Substitutions in a minibinder against a transcriptional regulator

The surface that this binder covered lay mostly along one helix of its target, a transcriptional regulator. Leucines, a valine and small alanines formed a nonpolar strip there, bordered by two arginines and a glutamate, with a short loop at one end. The binder, a 93-residue minibinder, set its first two helices against this strip.

The target sequence, which may be one domain of the protein: MTIHTYTDLPLVDRAAFELACARHGFAPMQFDIRGEADPNDPEHGDMLIVRRGAWAQAYRIDARGQWLRQFEVDLNGRFFRQAPHA

The starting binder: SNPHVAVAQTLIGIAKFILENKDKVPKSEIRAIIRASLEFVERFADRGIAKSDLFELLSLLEQLAEVVAPSGGPDIPEFRRRVESGRELVRNL

The two are predicted to dock like this:
């Protein structure tokens, strides 16, 4: 399955994303989620770009859902809580 | 805006989609969605979500548990118990 937008994510990933947001006090609608295919680098698979305001993080999508663990680390940390640059 | 209301509504939508498309969603994913949704209810039922939405979600989760029940496993009784406990939690809000 090619991921272009949030609704292309597997249902389990969407549910886990929603729960992760709830756990850390974020509204899911604050995030823009977009998939990026890299046809010139098939060894790395698809990338998922998750943006909140001025901040975007890239995660590698895999079948084991490891991107959600990394996403939750970023939610728990400061990455998505940073103030915009002046 | 209340992010917990938005999450509840998305989980309801996902559960409805699965029930309409049972043969298209792997049973292991359905189980994972039941677990995530039960955790959500258990942790956030008191965050201003309408009781009717919480009861609707729990009813859908019960139906999803029955979708996966024929494949068996030790988690089926757990799902049924947690749905019942969730209803009691919501009833007492």
């Amino acid at each position: 399955m090619t991921i272009h937008t949030y609704t292309d994510l597997p249902l389990v990933d969407r549910a886990a994303f929603e729960l992760a947001c709830a756990r850390h006090g974020f509204a899911p609608m604050q995030f823009d989620i977009r998939g990026e295919a890299d046809p010139n680098d098939p060894e790395h698979g698809d990338m998922l770009i998750v943006r909140r305001g001025a901040w975007a993080q890239a995660y590698r999508i895999d079948a084991r859902g490891q991107w959600l663990r990394q996403f939750e680390v970023d939610l728990n940390g400061r990455f998505f809580r940073q103030a915009p640059h002046a | 805006s209340n992010p917990h209301v938005a999450v509840a509504q998305t989980l309801i939508g996902i559960a409805k989609f699965i029930l309409e498309n049972k043969d298209k969603v792997p049973k292991s994913e359905i189980r994972a969605i039941i677990r995530a949704s039960l955790e959500f209810v258990e942790r956030f039922a008191d965050r201003g979500i309408a009781k009717s939405d919480l009861f609707e979600l729990l009813s859908l989760l019960e139906q999803l548990a029955e979708v996966v029940a024929p494949s068996g496993g030790p988690d089926i009784p757990e799902f049924r118990r947690r749905v019942e406990s969730g209803r009691e939690l919501v009833r007492n809000l």

All structures and binding outcomes described here were predicted computationally, and none was measured. Each trial changed the best design so far, called the template, and was compared with it.

Trial 1, T10R + F44M, was predicted to impair binding. In the template, T10 on the binder's first helix rested against target E18, and F44 on its second helix covered target A22. Arginine might have paired with the glutamate, and methionine is still nonpolar, but the variant could not be placed reliably on the target. Neither substitution could be blamed individually, and both were dropped.

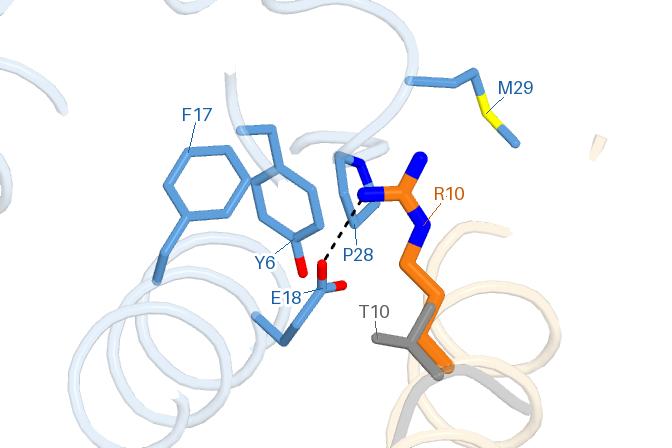
Binder T10R near target Y6, F17, E18, P28 and M29, with the old side chain in gray, the new one in orange and target residues in blue. Here and below, any dashes link polar atoms that lie close in one sampled model; only those that persist from model to model count as bonds in the text.

In trial 2, F17I + E39K was predicted to destabilize the complex severely. Binder F17 had touched target L11, while binder E39 had lain against target L19 and formed a salt bridge with target R23. The variant's position was uncertain, so its contacts were unknown. Lysine would turn an attraction to R23 into a repulsion, a plausible cause, although the change at position 17 may have contributed.

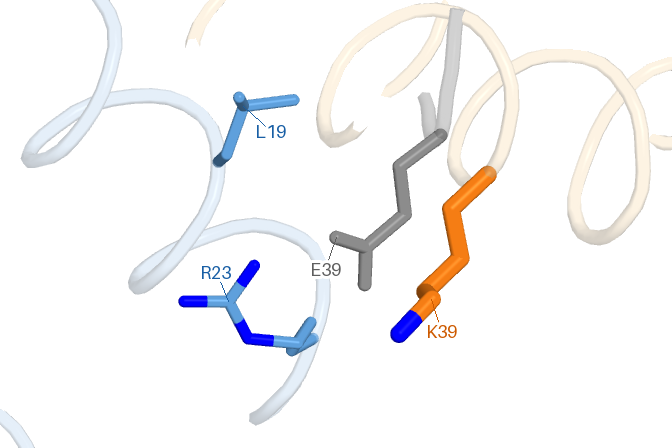
Binder E39K with target L19 and R23.

Trial 3 made the single substitution E29D, which was predicted to improve binding greatly. Both the old glutamate and the new aspartate, on the second helix, sat against target V12. Aspartate keeps the negative charge on a side chain one carbon shorter, which may have fitted more comfortably, but the contacts did not explain so large a gain. D29 became part of the template.

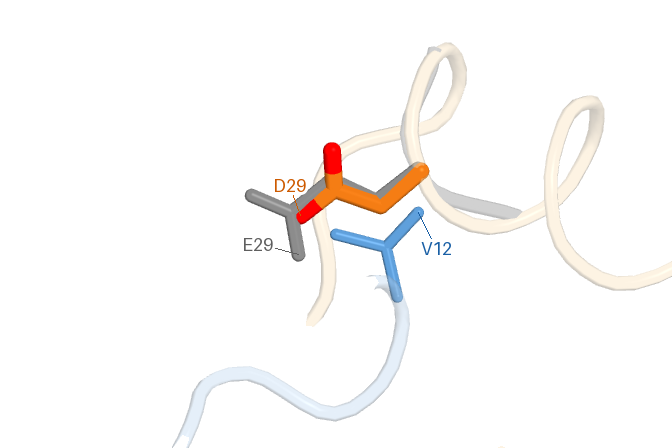
Binder E29D beside target V12.

With I14T + E39R, the trial 4 variant was predicted to bind much more weakly. Binder I14 had nestled among target L11, R14 and A15, and threonine would offer that patch a smaller, more polar surface. Arginine at binder position 39 would meanwhile face target R23 with a like charge. Either could have been costly, and there was no dependable model of the new complex. The template stayed as it was.

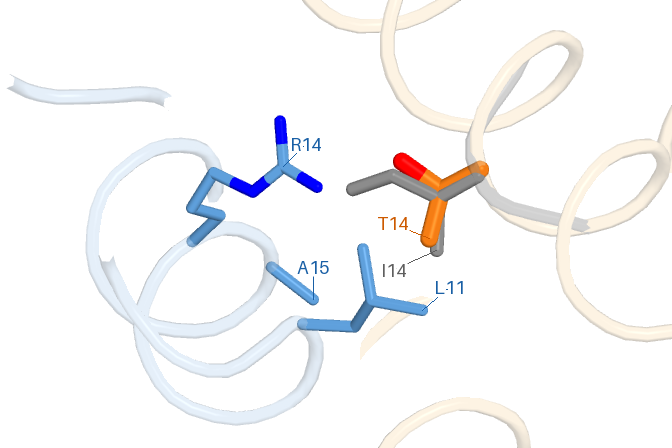
Binder I14T, with the variant laid onto the template's pose, among target L11, R14 and A15.

Trial 5 tested R43I, and it was predicted to impair binding. Binder R43, on the second helix, had stood close to target R23, so removing its positive charge might have been expected to help. The isoleucine found no lasting contact with the target, although binder A32 gained one with target V12. These contacts did not account for the loss, and R43 was retained.

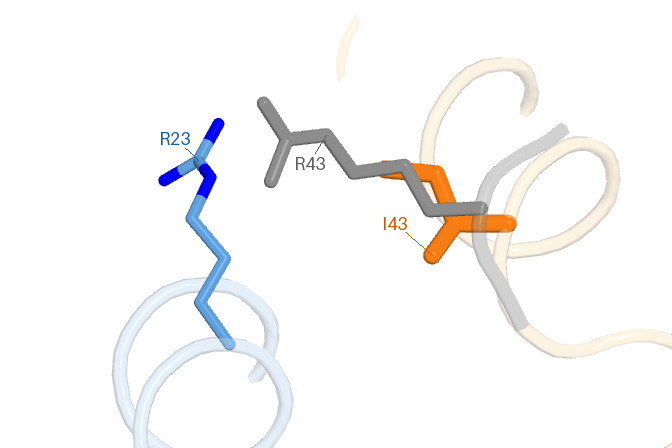
Binder R43I near target R23.

The pair in trial 6, I18L + D29A, was predicted to destabilize the complex greatly. Binder I18 and D29 had met the neighboring target residues L11 and V12, so both substitutions fell at the same end of the strip. Leucine changed the branching of one side chain, and alanine removed the carboxylate of the other. No trustworthy binding arrangement emerged to show which mattered, and neither was kept.

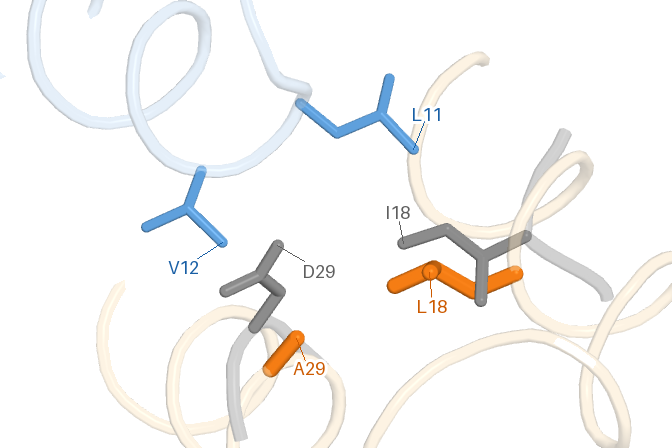
Binder I18L + D29A with target L11 and V12.

In trial 7, the F40M variant was predicted to bind more weakly. The ring of F40, on the second helix, had spanned target L19 and A22, whereas methionine reached only L19. Binder I33 also lost touch with target L11, while binder A32 picked up target V12. A broad, rigid ring may have covered this stretch better than a flexible chain did, and the template kept F40.

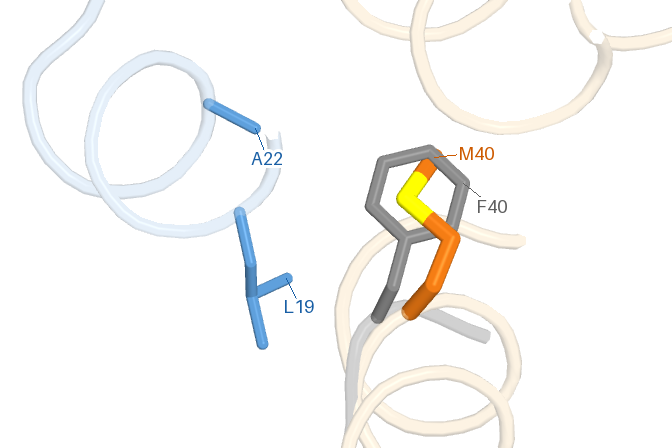
Binder F40M with target L19 and A22.

Trial 8 introduced F17E, which was predicted to stabilize the complex. Like the phenylalanine before it, the glutamate on the first helix leaned on target L11, so that contact did not require a ring. Glutamate can pack through its short hydrocarbon stem while leaving its charged tip in water, which may suit a position at the edge of the strip, near target R14. E17 was carried forward.

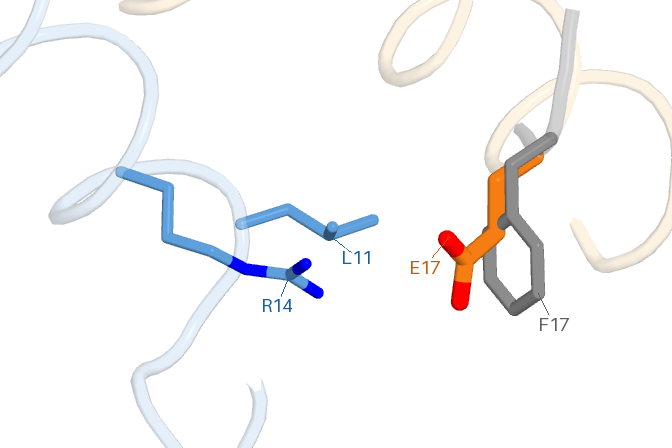
Binder F17E near target L11 and R14.

F44H, in trial 9, was predicted to impair binding severely. Where phenylalanine had covered target A22, histidine only grazed A22 and R23. Binder E39 lost both its salt bridge to target R23 and its contact with target L19, and binder I33 left target A15, though binder F40 gained contact with L19. The smaller, more polar ring probably covered the alanine poorly and let neighboring contacts slip. It was not adopted.

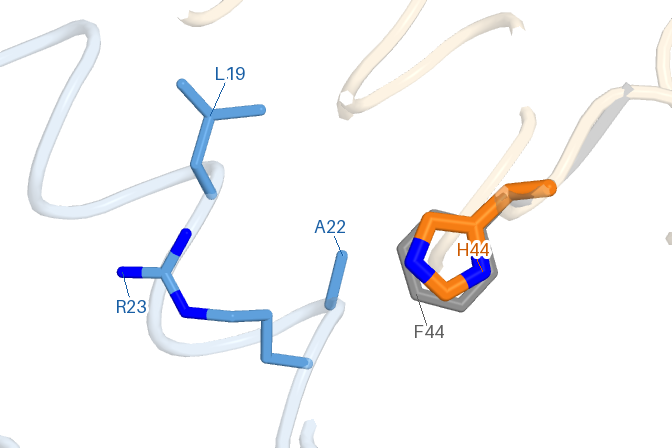
Binder F44H with target L19, A22 and R23.

Trial 10, E17Q, was predicted to leave binding about the same. Glutamine lay against target L11 just as glutamate had. Because the two are similar in shape and only glutamate is charged, the earlier gain at this position probably owed little to negative charge and more to replacing the ring with a flexible polar side chain. The template kept E17.

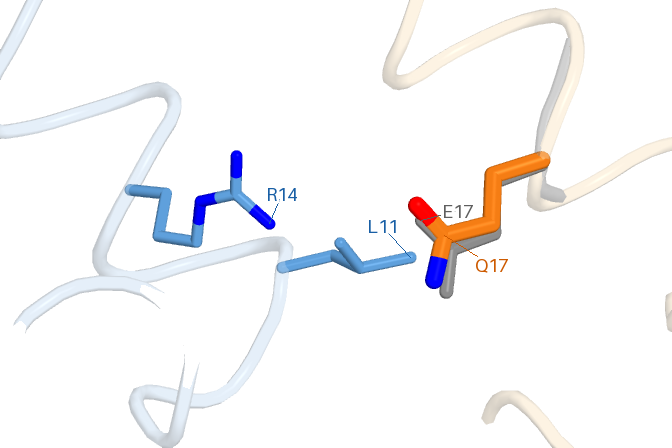
Binder E17Q near target L11 and R14.

Trial 11 combined L11F + I33W, and the variant was predicted to bind far more weakly. Binder position 11 traded target A15 for E18. Binder I33 had touched target L11, V12 and A15, but tryptophan kept only A15, and binder I14 lost its hold on target L11, R14 and A15. New contacts at the other end, from binder P3 to target G25 and binder H4 to target A22, did not compensate. Together the bulkier side chains may have levered the binder off one end of the strip, and both were discarded.

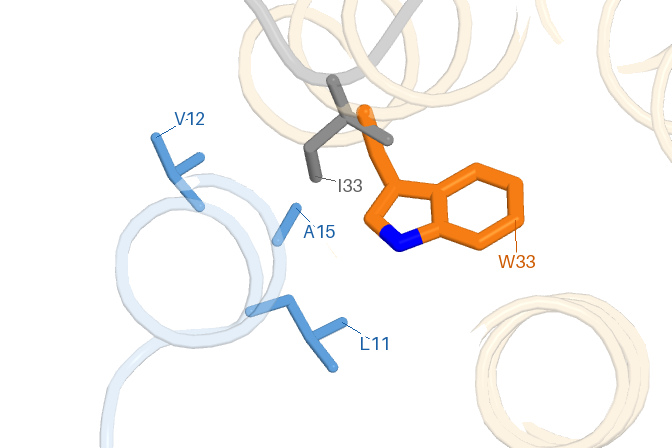
Binder I33W with target L11, V12 and A15.

In trial 12, F44I was predicted to destabilize the complex greatly. It removed the ring that had lain over target A22, and the variant had no well-defined placement. Isoleucine is strongly hydrophobic but shorter and branched near the backbone, so the result suggested that this position depended on reach or flat shape as well as nonpolar character. F44 remained.

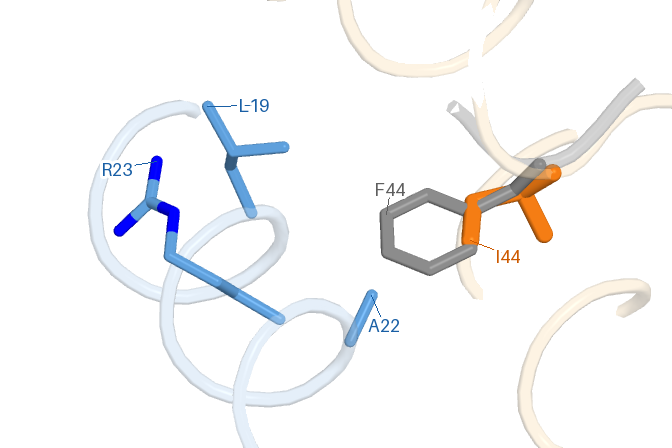
Binder F44I with target L19, A22 and R23.

Trial 13 paired T10N + I18A and was predicted to improve binding. Asparagine kept threonine's contact with target E18 and added a hydrogen bond, a natural pairing of amide and carboxylate. Alanine gave up most of isoleucine's contact with target L11. Elsewhere, binder H4 settled against target A22 and hydrogen bonded to its backbone, binder L11 reached target E18, and binder I33 lost target A15. The new hydrogen bonds may have outweighed the lost packing, but neither substitution was tested alone. Both entered the template.

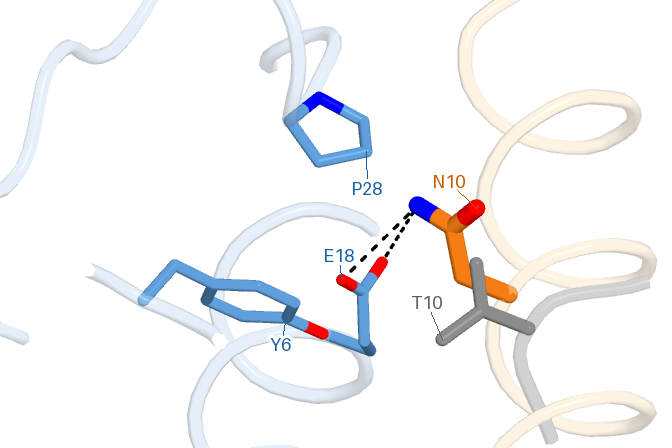
Binder T10N with target Y6, E18 and P28.

For trial 14, A18F + D29R was predicted to impair binding greatly. Phenylalanine restored a full contact with target L11, and arginine touched target V12 as aspartate had. However, binder I33 lost both of those target residues, and binder A36 lost target L19. The larger side chains may have propped the helices apart, and the charge reversal at position 29 could also have mattered. The template was unchanged.

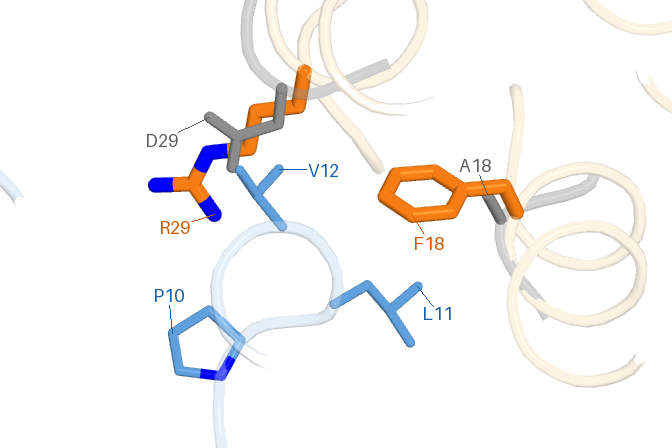
Binder A18F + D29R near target P10, L11 and V12.

The trial 15 variant, I33W + F44W, was predicted to bind much more weakly. Binder W44 preserved the template's contacts with target A22 and R23, but position 33 shifted from target L11 and V12 to A15. Binder I14 lost target A15 and binder E39 lost target L19, while binder P3 and F40 gained target F26 and L19, respectively. As in trial 11, W33 appeared to crowd I14 away from A15, though a second substitution again prevented a firm assignment. Neither tryptophan was kept.

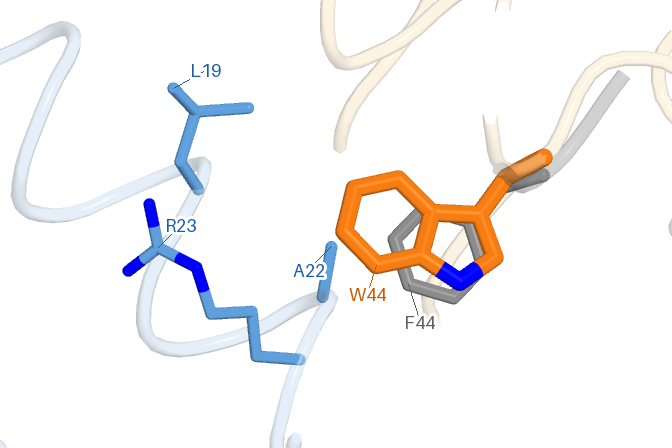
Binder F44W with target L19, A22 and R23.

Trial 16, A32M + F40M, was predicted to make little difference to binding. Binder A32 had only brushed target V12, and the longer methionine made a fuller contact. M40 met target A22, as F40 did in this template. Since F40M alone had been unfavorable in trial 7, M32 may have offset a loss, or the newer template may have tolerated methionine better. The pair was not carried forward.

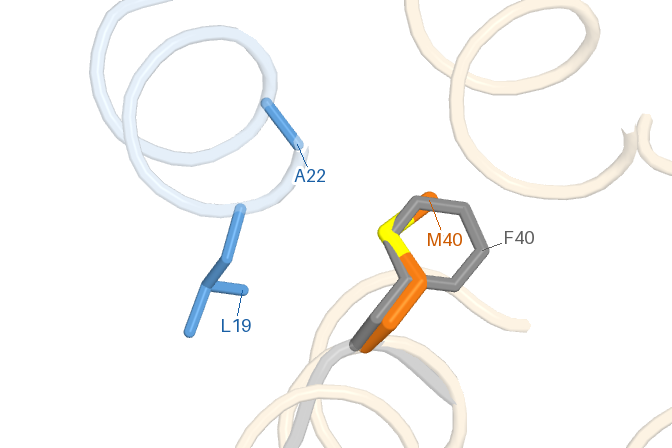
Binder F40M with target L19 and A22.

The best design overall came from trial 13. It carried T10N + F17E + I18A + E29D, had a confidently modelled interface and was predicted to bind far more tightly than the starting binder.

Its sequence: SNPHVAVAQNLIGIAKEALENKDKVPKSDIRAIIRASLEFVERFADRGIAKSDLFELLSLLEQLAEVVAPSGGPDIPEFRRRVESGRELVRNL

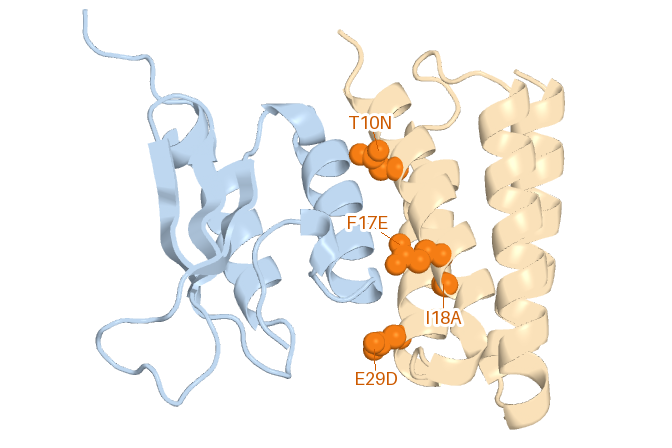
The whole final complex, with the target in pale blue, the binder in pale orange and the side chains that differ from the start as orange spheres.

Against this target, the predictions favored closely fitted nonpolar side chains along the strip. Binder I14 and I33 held the end around target L11, V12 and A15, and binder V7, L11 and A36 added packing farther along. Binder F40 and F44 covered target A22, with P3 against the loop and H4 bonded to the target backbone. The preference for phenylalanine was strong at position 44 and depended on context at position 40.

Around that core, the predictions favored a short aspartate at binder position 29, glutamate or glutamine at 17, and asparagine at 10, bonded to target E18, together with alanine at 18. The best design had salt bridges from binder E39 to target R23 and from binder E17 to target R14, although the charge at 17 appeared dispensable. Arginine was preferred to isoleucine at 43 despite the like charge nearby. The clearest things to avoid were histidine and isoleucine at 44. Variants with a positive charge at 39, tryptophan at 33, threonine at 14, or alanine or arginine at 29 were also predicted to bind much more weakly, though each of those changes came with a second substitution.